# A nanobody against a histidine kinase domain from Nitrosopumilales

A phenylalanine stands out on a loop of this histidine kinase domain-containing protein from Nitrosopumilales, an aromatic ring among prolines, threonines and aliphatic side chains. The binder is a 113-residue nanobody. All structures and binding effects described here are computed; none is measured.

Target sequence: MPTADVKISCDPIRMTLVFTNLLTNAIDAINGSGAISVKVKQTKNKIIIDFENSGPTIPQDIMEKIFDPLFTTKSNGTGLGLPTCKKIVRQHNGDISVKNNPTTFTIELPQ

Starting nanobody: DVQLQASGGGSVQAGGSLRLSCVASQNNVRFSFMGWYRQVPGSQRERVALILGGNINYAGSVEGRFTISRDNAKNSIYLQMNNLKPEDSAVYYCRAHNNYDYWGQGTQVTVSS

This is the structural model for those sequences.
Amino acid sequence: MPTADVKISCDPIRMTLVFTNLLTNAIDAINGSGAISVKVKQTKNKIIIDFENSGPTIPQDIMEKIFDPLFTTKSNGTGLGLPTCKKIVRQHNGDISVKNNPTTFTIELPQ
Amino acid sequence: DVQLQASGGGSVQAGGSLRLSCVASQNNVRFSFMGWYRQVPGSQRERVALILGGNINYAGSVEGRFTISRDNAKNSIYLQMNNLKPEDSAVYYCRAHNNYDYWGQGTQVTVSS
């Protein structure tokens, strides 16, 4: 997904699981009808990866909580829960966030 | 235009079980979110359990005792409530979201000691 010149220091196996989870969430959200976009941006000291989809919005009060460590999400053997995704991203000194309009999950990693 | 119909409430002794159901009036509407909330008179509604995409969340007070599930074909969710306690007594509401919030009318759960 990154462009050819983007370099990040990460555990590729664990970070691939995070990326796969966010892509799967986007695919599920559009339910066979809609658009998914993955965009990579590079600033001086950060890599920013947006996982965007045209699916329904997330309720605002839930957006504040979906990464909460007390949000005990269990995947049925196909992916990670969002709190676990946040844990992995933070172990790489990054951050994960979400917004609507359009629904977008964003990962920020230091360069 | 979407209506949510919640059912399955009732009275039960502490330690008992109930299963709540919530069915949307249209089965061709995709929801990003469905879940259960509860409210005791004089308090705000509190989250009990929710499904956001493939992710499931429980309030700490019900984890291990309650199980939420979803049937996409019937556009419905369920709440299996085991080992019920008097503090679980409340009106239970289902919620669904697809750019707009929809709420069911509620179903009363009463747990006696």
């Amino acid at each position: 997904m990154p462009t050819a010149d983007v370099k990040i220091s990460c555990d590729p196996i664990r970070m691939t699981l995070v990326f796969t989870n966010l892509l799967t969430n986007a695919i599920d959200a559009i339910n066979g009808s809609g658009a998914i976009s993955v965009k990579v941006k590079q600033t001086k000291n950060k890599i920013i990866i947006d996982f965007e989809n045209s699916g329904p919005t997330i309720p605002q009060d839930i957006m504040e909580k979906i990464f909460d460590p007390l949000f005990t999400t269990k995947s049925n053997g196909t992916g990670l829960g969002l709190p676990t995704c946040k844990k992995i991203v933070r172990q790489h000194n990054g951050d994960i966030s979400v917004k609507n309009n359009p629904t977008t999950f964003t990962i920020e990693l230091p360069q | 235009d979407v209506q949510l119909q919640a059912s399955g409430g009732g009275s039960v002794q502490a330690g008992g079980s109930l299963r709540l159901s919530c069915v949307a009036s249209q089965n061709n509407v995709r929801f990003s979110f469905m879940g259960w909330y509860r409210q005791v008179p004089g308090s705000q509604r509190e989250r009990v359990a929710l499904i956001l995409g493939g992710n499931i969340n429980y309030a700490g007070s019900v984890e291990g005792r309650f199980t939420i599930s979803r049937d996409n074909a019937k556009n419905s969710i369920y709440l299996q409530m085991n080992n019920l306690k008097p503090e679980d007594s409340a009106v239970y509401y289902c919620r669904a979201h697809n750019n707009y919030d929809y709420w069911g009318q509620g179903t009363q759960v009463t747990v006696s000691s």

Numbering runs sequentially along each chain, without an antibody scheme. Mutations are always in the nanobody, and each variant is built on and compared with the best so far, the working design.

## 1. N55Q

Asn55, in CDR2, rests against the target's Thr73 and Leu82. With glutamine the ranking is essentially unchanged, and the starting design stays. The longer amide only grazes the target's loop around Ser75 and nearby Leu82, suggesting that the original packing contributes little.

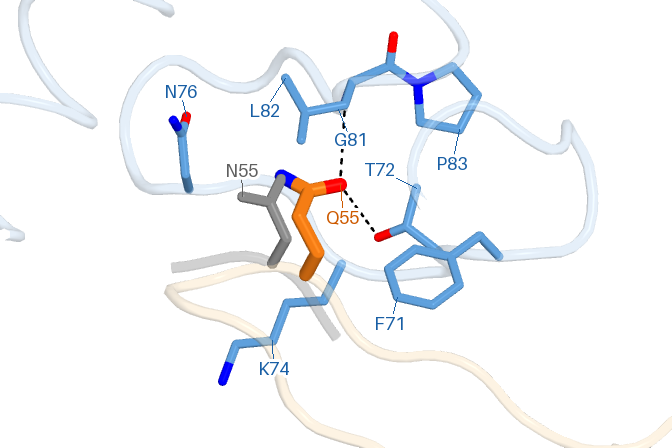
N55Q near the target's Thr72, Lys74 and Leu82, with the old side chain gray, the new one orange and target residues blue. Only one of the repeated predictions is pictured each time, with dashes for its possible hydrogen bonds; the text counts only contacts that most of the models share.

## 2. R30Y/G53M

Arg30 in CDR1 touches the target's Asn31, while Gly53 in CDR2 has no steady partner. The variant ranks higher and becomes the working design. Tyr30 lies against the target's Ala29, Asn31 and Pro56 and hydrogen-bonds to the Asp28 backbone; Met53 reaches the target's Ile58 and Phe105. Both plausibly bury more nonpolar surface, though their contributions cannot be separated.

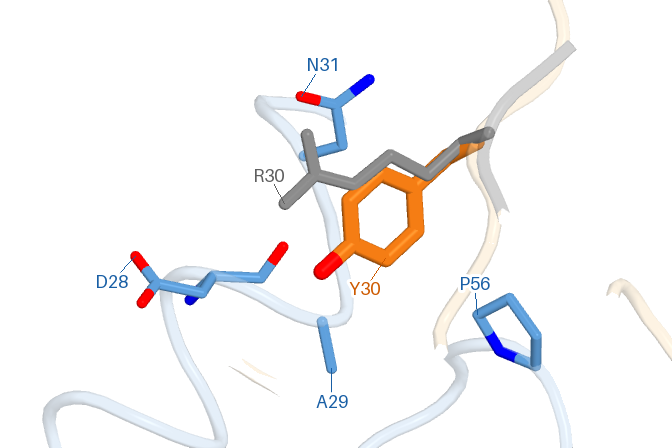
R30Y beside the target's Asp28, Ala29, Asn31 and Pro56.

## 3. L52K

Leu52 in CDR2 contacts the target's Ile58. Lysine is strongly disfavored by the calculation, and leucine stays. No reliable binding arrangement emerges, probably because a charged amine would shed its water for hydrocarbon neighbors that cannot compensate it.

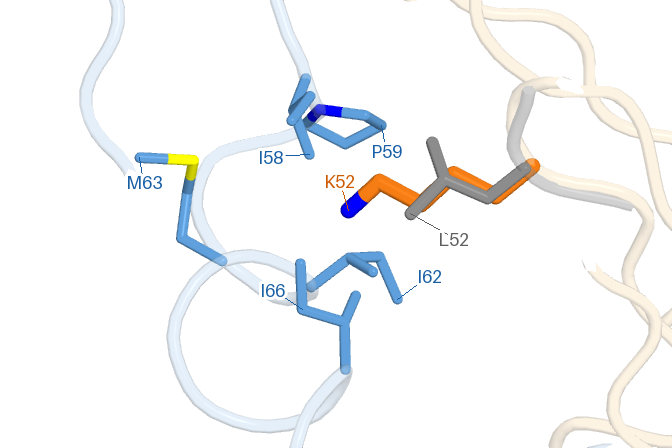
L52K, overlaid on the earlier design's pose, near the target's Ile58, Ile62 and Ile66.

## 4. N55D

In the working design, Asn55 hydrogen-bonds to the target's Asn25 and touches Leu82. Aspartate leaves the ranking about level and is not adopted. It bonds to the target's Ser75 instead, apparently an even exchange of polar partners.

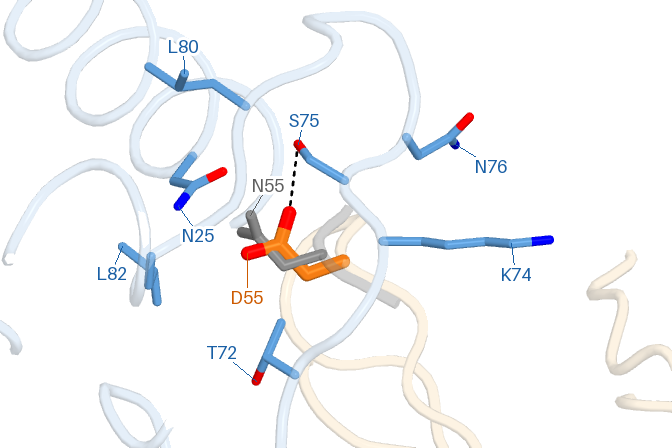
N55D among the target's Asn25, Ser75 and Leu82.

## 5. L52F/G54Q/Y58R

In CDR2, Leu52 touches the target's Ile58, Gly54 shares a backbone hydrogen bond with its Asn76, and Tyr58 brushes its Thr72. The modelled interface improves, and all three mutations are carried forward.

Phe52 spans the target's Ile62, Ile66, Phe71 and Thr72. Gln54 bonds to the target's Asp28 and, through its backbone, Ser75, while Arg58 has no steady partner. The nanobody's Ile56 gains a backbone bond with the target's Thr73, although Leu50 leaves the target's Phe71. Fuller hydrophobic packing and backbone pairing may both help.

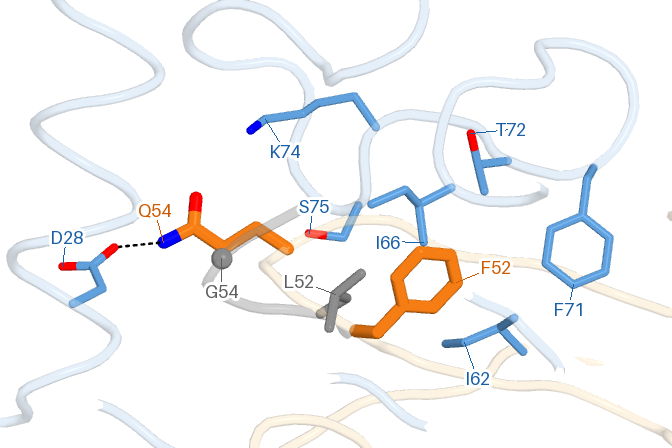
L52F and G54Q with the target's Asp28, Ile62, Ile66, Phe71 and Ser75.

## 6. F33W/R95Y

Phe33 in CDR1 sits on the target's Pro59 and Ile62, and Arg95 in CDR3 forms a salt bridge with its Asp61. This pair ranks lower and is dropped. Trp33 adds the target's Ile58 and Ile66, but Phe52 loses its hold on Ile62 and Phe71, and Tyr95 only skims the target's Pro59. Crowding by the indole, the missing salt bridge, or both could be responsible.

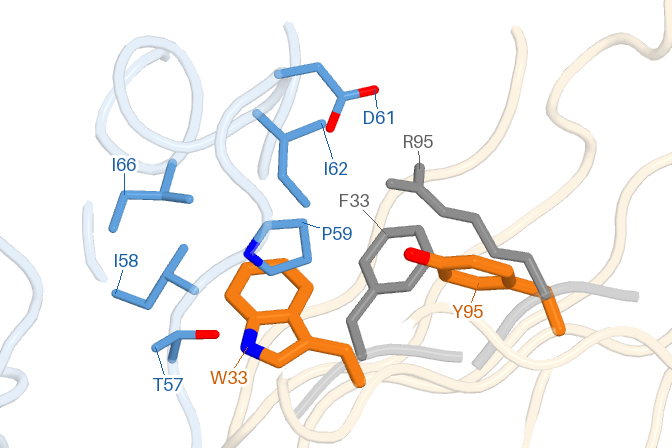
F33W and R95Y near the target's Pro59, Asp61, Ile62 and Ile66.

## 7. S32Q/N98R

Ser32 in CDR1 touches the target's Pro56 and bonds to its Thr57 backbone; Asn98 in CDR3 grazes the same proline. The calculation shows no clear preference, so the working design stands. Gln32 bonds to the target's Pro56 backbone, and the Arg98 backbone bonds to Thr57. Losses elsewhere, including Tyr30's contact with that proline, may offset the gains.

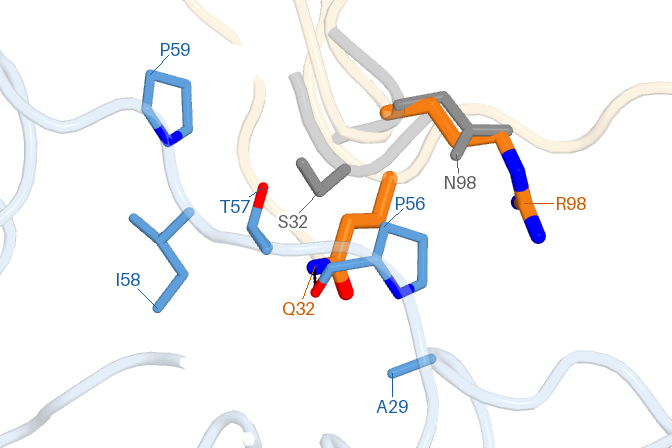
S32Q and N98R along the target's Pro56, Thr57 and Ile58.

## 8. F33L

Phe33 again starts against the target's Pro59 and Ile62. Leucine is favored by the calculation and joins the working design. It keeps the same partners, so the contacts do not explain the gain; a smaller side chain may fit more easily beside the nanobody's Phe52.

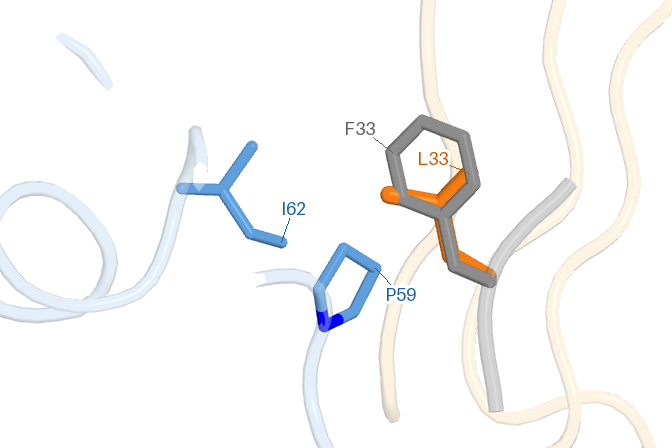
F33L against the target's Pro59 and Ile62.

## 9. H97V

His97 in CDR3 hydrogen-bonds to the target's Thr57 and leans on Pro59. With valine the modelled interface deteriorates sharply, and histidine is retained. Val97 still reaches the proline but has no polar group for the threonine. The nanobody's Arg47 and Phe52 also lose the target's Phe71, suggesting that histidine helps position the whole binder.

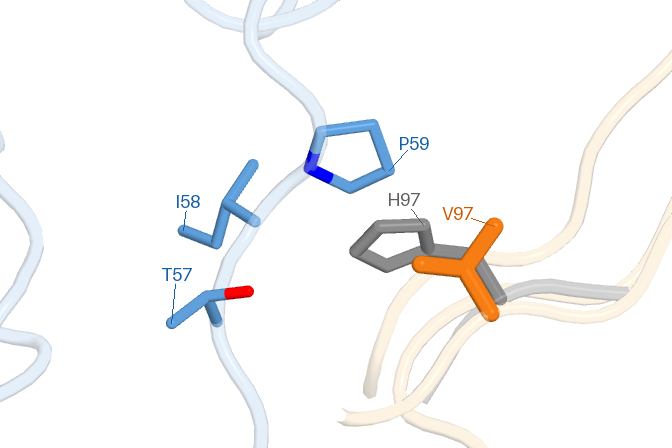
H97V beside the target's Thr57, Ile58 and Pro59.

## 10. Q54E/R95Q

Gln54 bonds to the target's Asp28 and Ser75, and Arg95 pairs with its Asp61. The variant ranks far lower and is discarded. Glu54 keeps the backbone bonds to Ser75 but loses Asp28, and Gln95 finds no steady partner. Both changes look electrostatically costly: one brings a carboxylate near an aspartate, and the other removes a salt bridge.

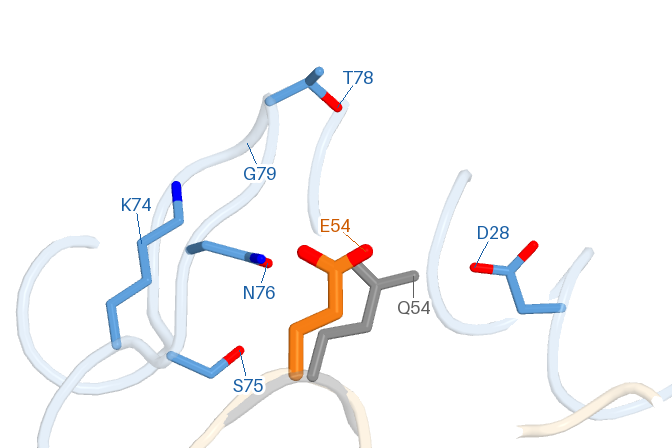
Q54E near the target's Asp28, Lys74 and Ser75.

## 11. N55R

Asn55 now touches the target's Thr72 and Leu82 and bonds to the latter's backbone. Arginine ranks lower, so asparagine remains. Arg55 extends to the target's Ser75 and Gly81 and the backbone of Gly79 and Leu80, while Phe52 loses Thr72 and Met53 loses Ile58. Since glutamine and aspartate were tolerated earlier, arginine's bulk or positive charge may be disturbing its neighbors.

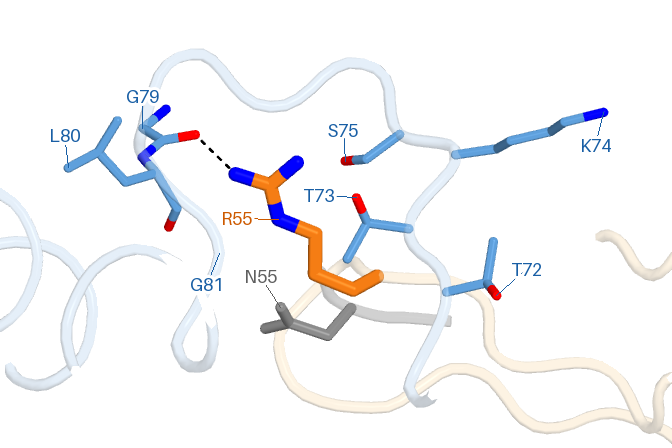
N55R among the target's Ser75, Gly79, Leu80 and Gly81.

## 12. F52R/I56D/N99Y

Phe52 covers the target's hydrophobic patch, Ile56 pairs by backbone with its Thr73, and Asn99 in CDR3 bonds to its Thr57 backbone. The calculation strongly disfavors the combination, and none of it is kept. The complex cannot be modelled with confidence. A charge at position 52 is a likely cause, as with lysine, but the other mutations may contribute.

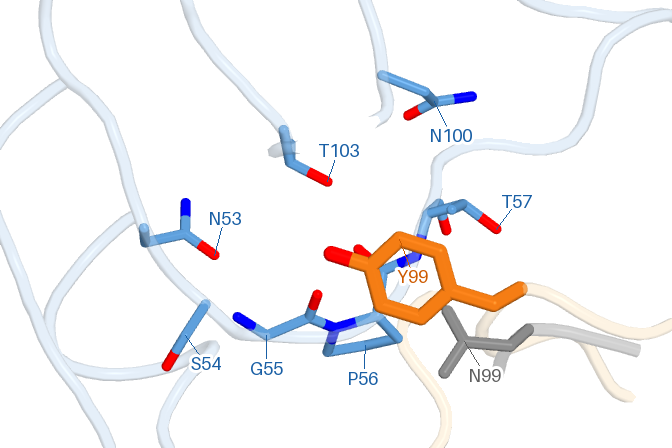
N99Y, overlaid on the earlier design's pose, near the target's Gly55, Pro56 and Thr57.

## 13. S32M

Ser32 lies against the target's Pro56, hydrogen-bonded to the Thr57 backbone. Methionine ranks much lower, and serine stays. No dependable pose is found. Size alone is an unlikely reason, because glutamine was tolerated alongside N98R; the position probably needs a side chain that can bond to the target's backbone.

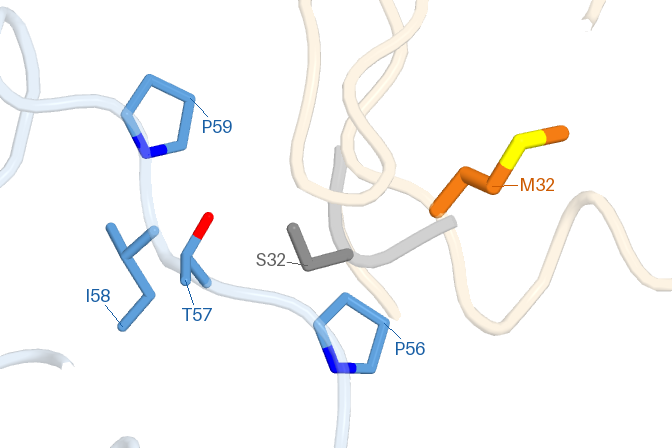
S32M next to the target's Pro56 and Thr57.

## 14. Y100N

Tyr100 in CDR3 makes no lasting contact with the target. The modelled interface improves with asparagine, and the variant becomes the working design. Asn100 has no steady partner either, and Gln54 even loses its bond to the target's Asp28. The contacts leave the gain unexplained, though an effect on CDR3 shape is possible.

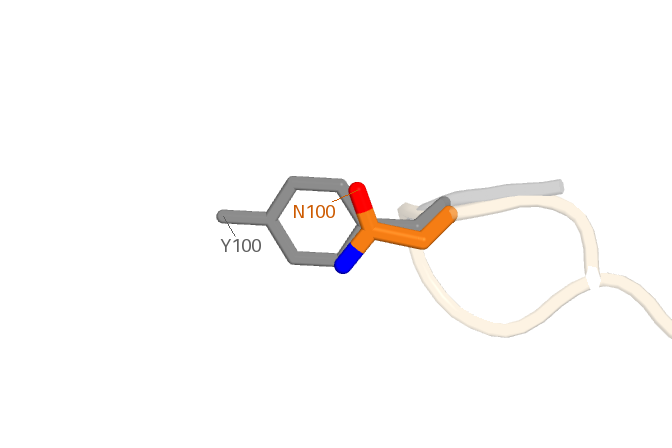
Y100N, with no target residue close enough to be drawn.

## 15. F52L

Phe52 touches the target's Ile62, Ile66, Phe71 and Thr72. Restoring leucine makes the design rank far lower, so phenylalanine is kept. Leu52 reaches the two isoleucines but neither Phe71 nor Thr72, and CDR2's backbone pairing shifts. In this setting, hydrophobicity alone seems insufficient without the ring's reach.

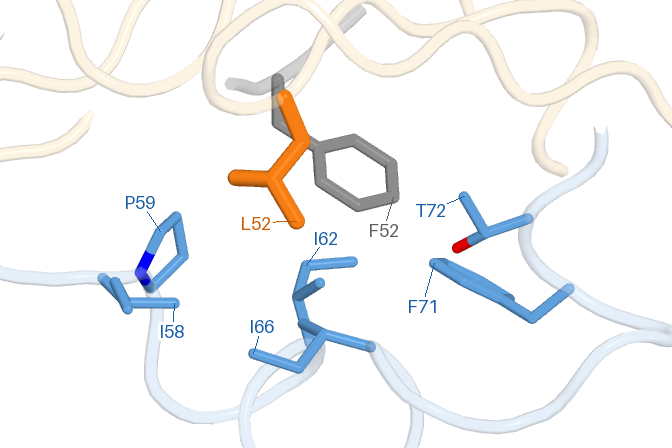
F52L facing the target's Ile62, Ile66, Phe71 and Thr72.

## 16. Y30R/L33F/Q54G

Tyr30 lies on the target's Asp28, Ala29, Asn31 and Pro56, Leu33 on its Pro59 and Ile62, and Gln54 pairs with its Ser75. Returning all three to their starting identities is disfavored, and the working design stands. Arg30 bonds to the target's Asp28 backbone and Asn31 but gives up Ala29 and Pro56. Phe33 keeps the same partners, and Gly54 preserves the backbone bonds. Lost tyrosine packing may matter, though the earlier preference for Leu33 could also account for the result.

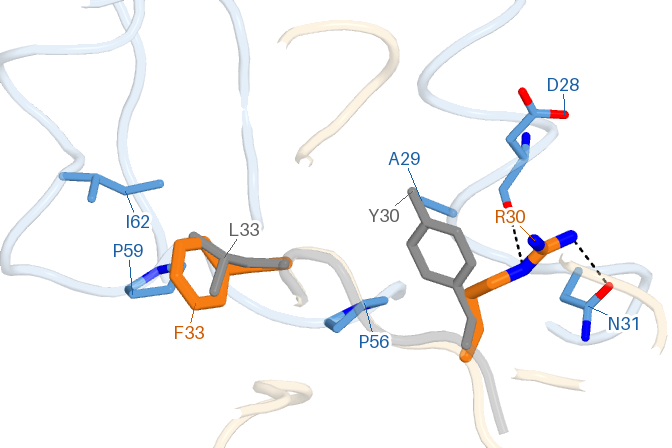
Y30R and L33F with the target's Asp28, Asn31, Pro56, Pro59 and Ile62.

## What the target asks of a binder

The best design is variant 14, which carries R30Y/F33L/L52F/G53M/G54Q/Y58R/Y100N. It ranks far above the starting nanobody, and its interface is predicted with confidence.

Final nanobody: DVQLQASGGGSVQAGGSLRLSCVASQNNVYFSLMGWYRQVPGSQRERVALIFMQNINRAGSVEGRFTISRDNAKNSIYLQMNNLKPEDSAVYYCRAHNNNDYWGQGTQVTVSS

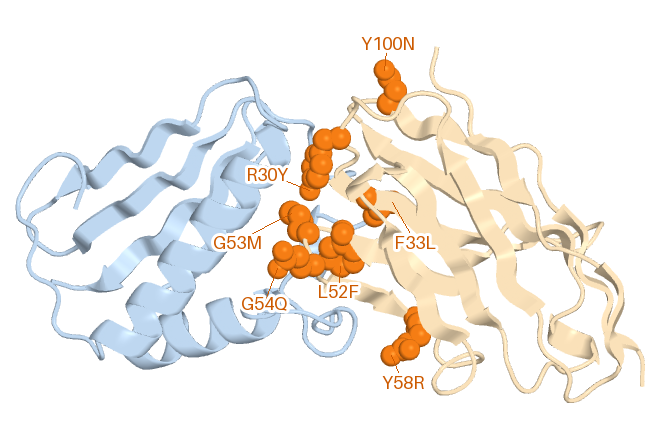
The final complex, with the target pale blue, the nanobody pale orange and side chains that differ from the start as orange spheres.

The predictions favor phenylalanine at binder position 52, bridging the target's Ile62, Ile66 and Phe71, with a compact leucine at 33 on Pro59 and Ile62. Around the target's Thr57 they favor hydrogen-bonding side chains: the binder's Ser32 and His97, accompanied by Asn99, which was never changed alone. Binder positions 54 and 56 pair through their backbones with the target's Ser75 and Thr73.

Support for the binder's Tyr30, Met53 and the Arg95 salt bridge to the target's Asp61 comes only from combined mutations. Asparagine is preferred to tyrosine at binder position 100, without an evident contact. The calculations argue against a positive charge or a return to leucine at 52, nonpolar replacements at 32 and 97, arginine at 55, and probably the loss of the positive charge at 95.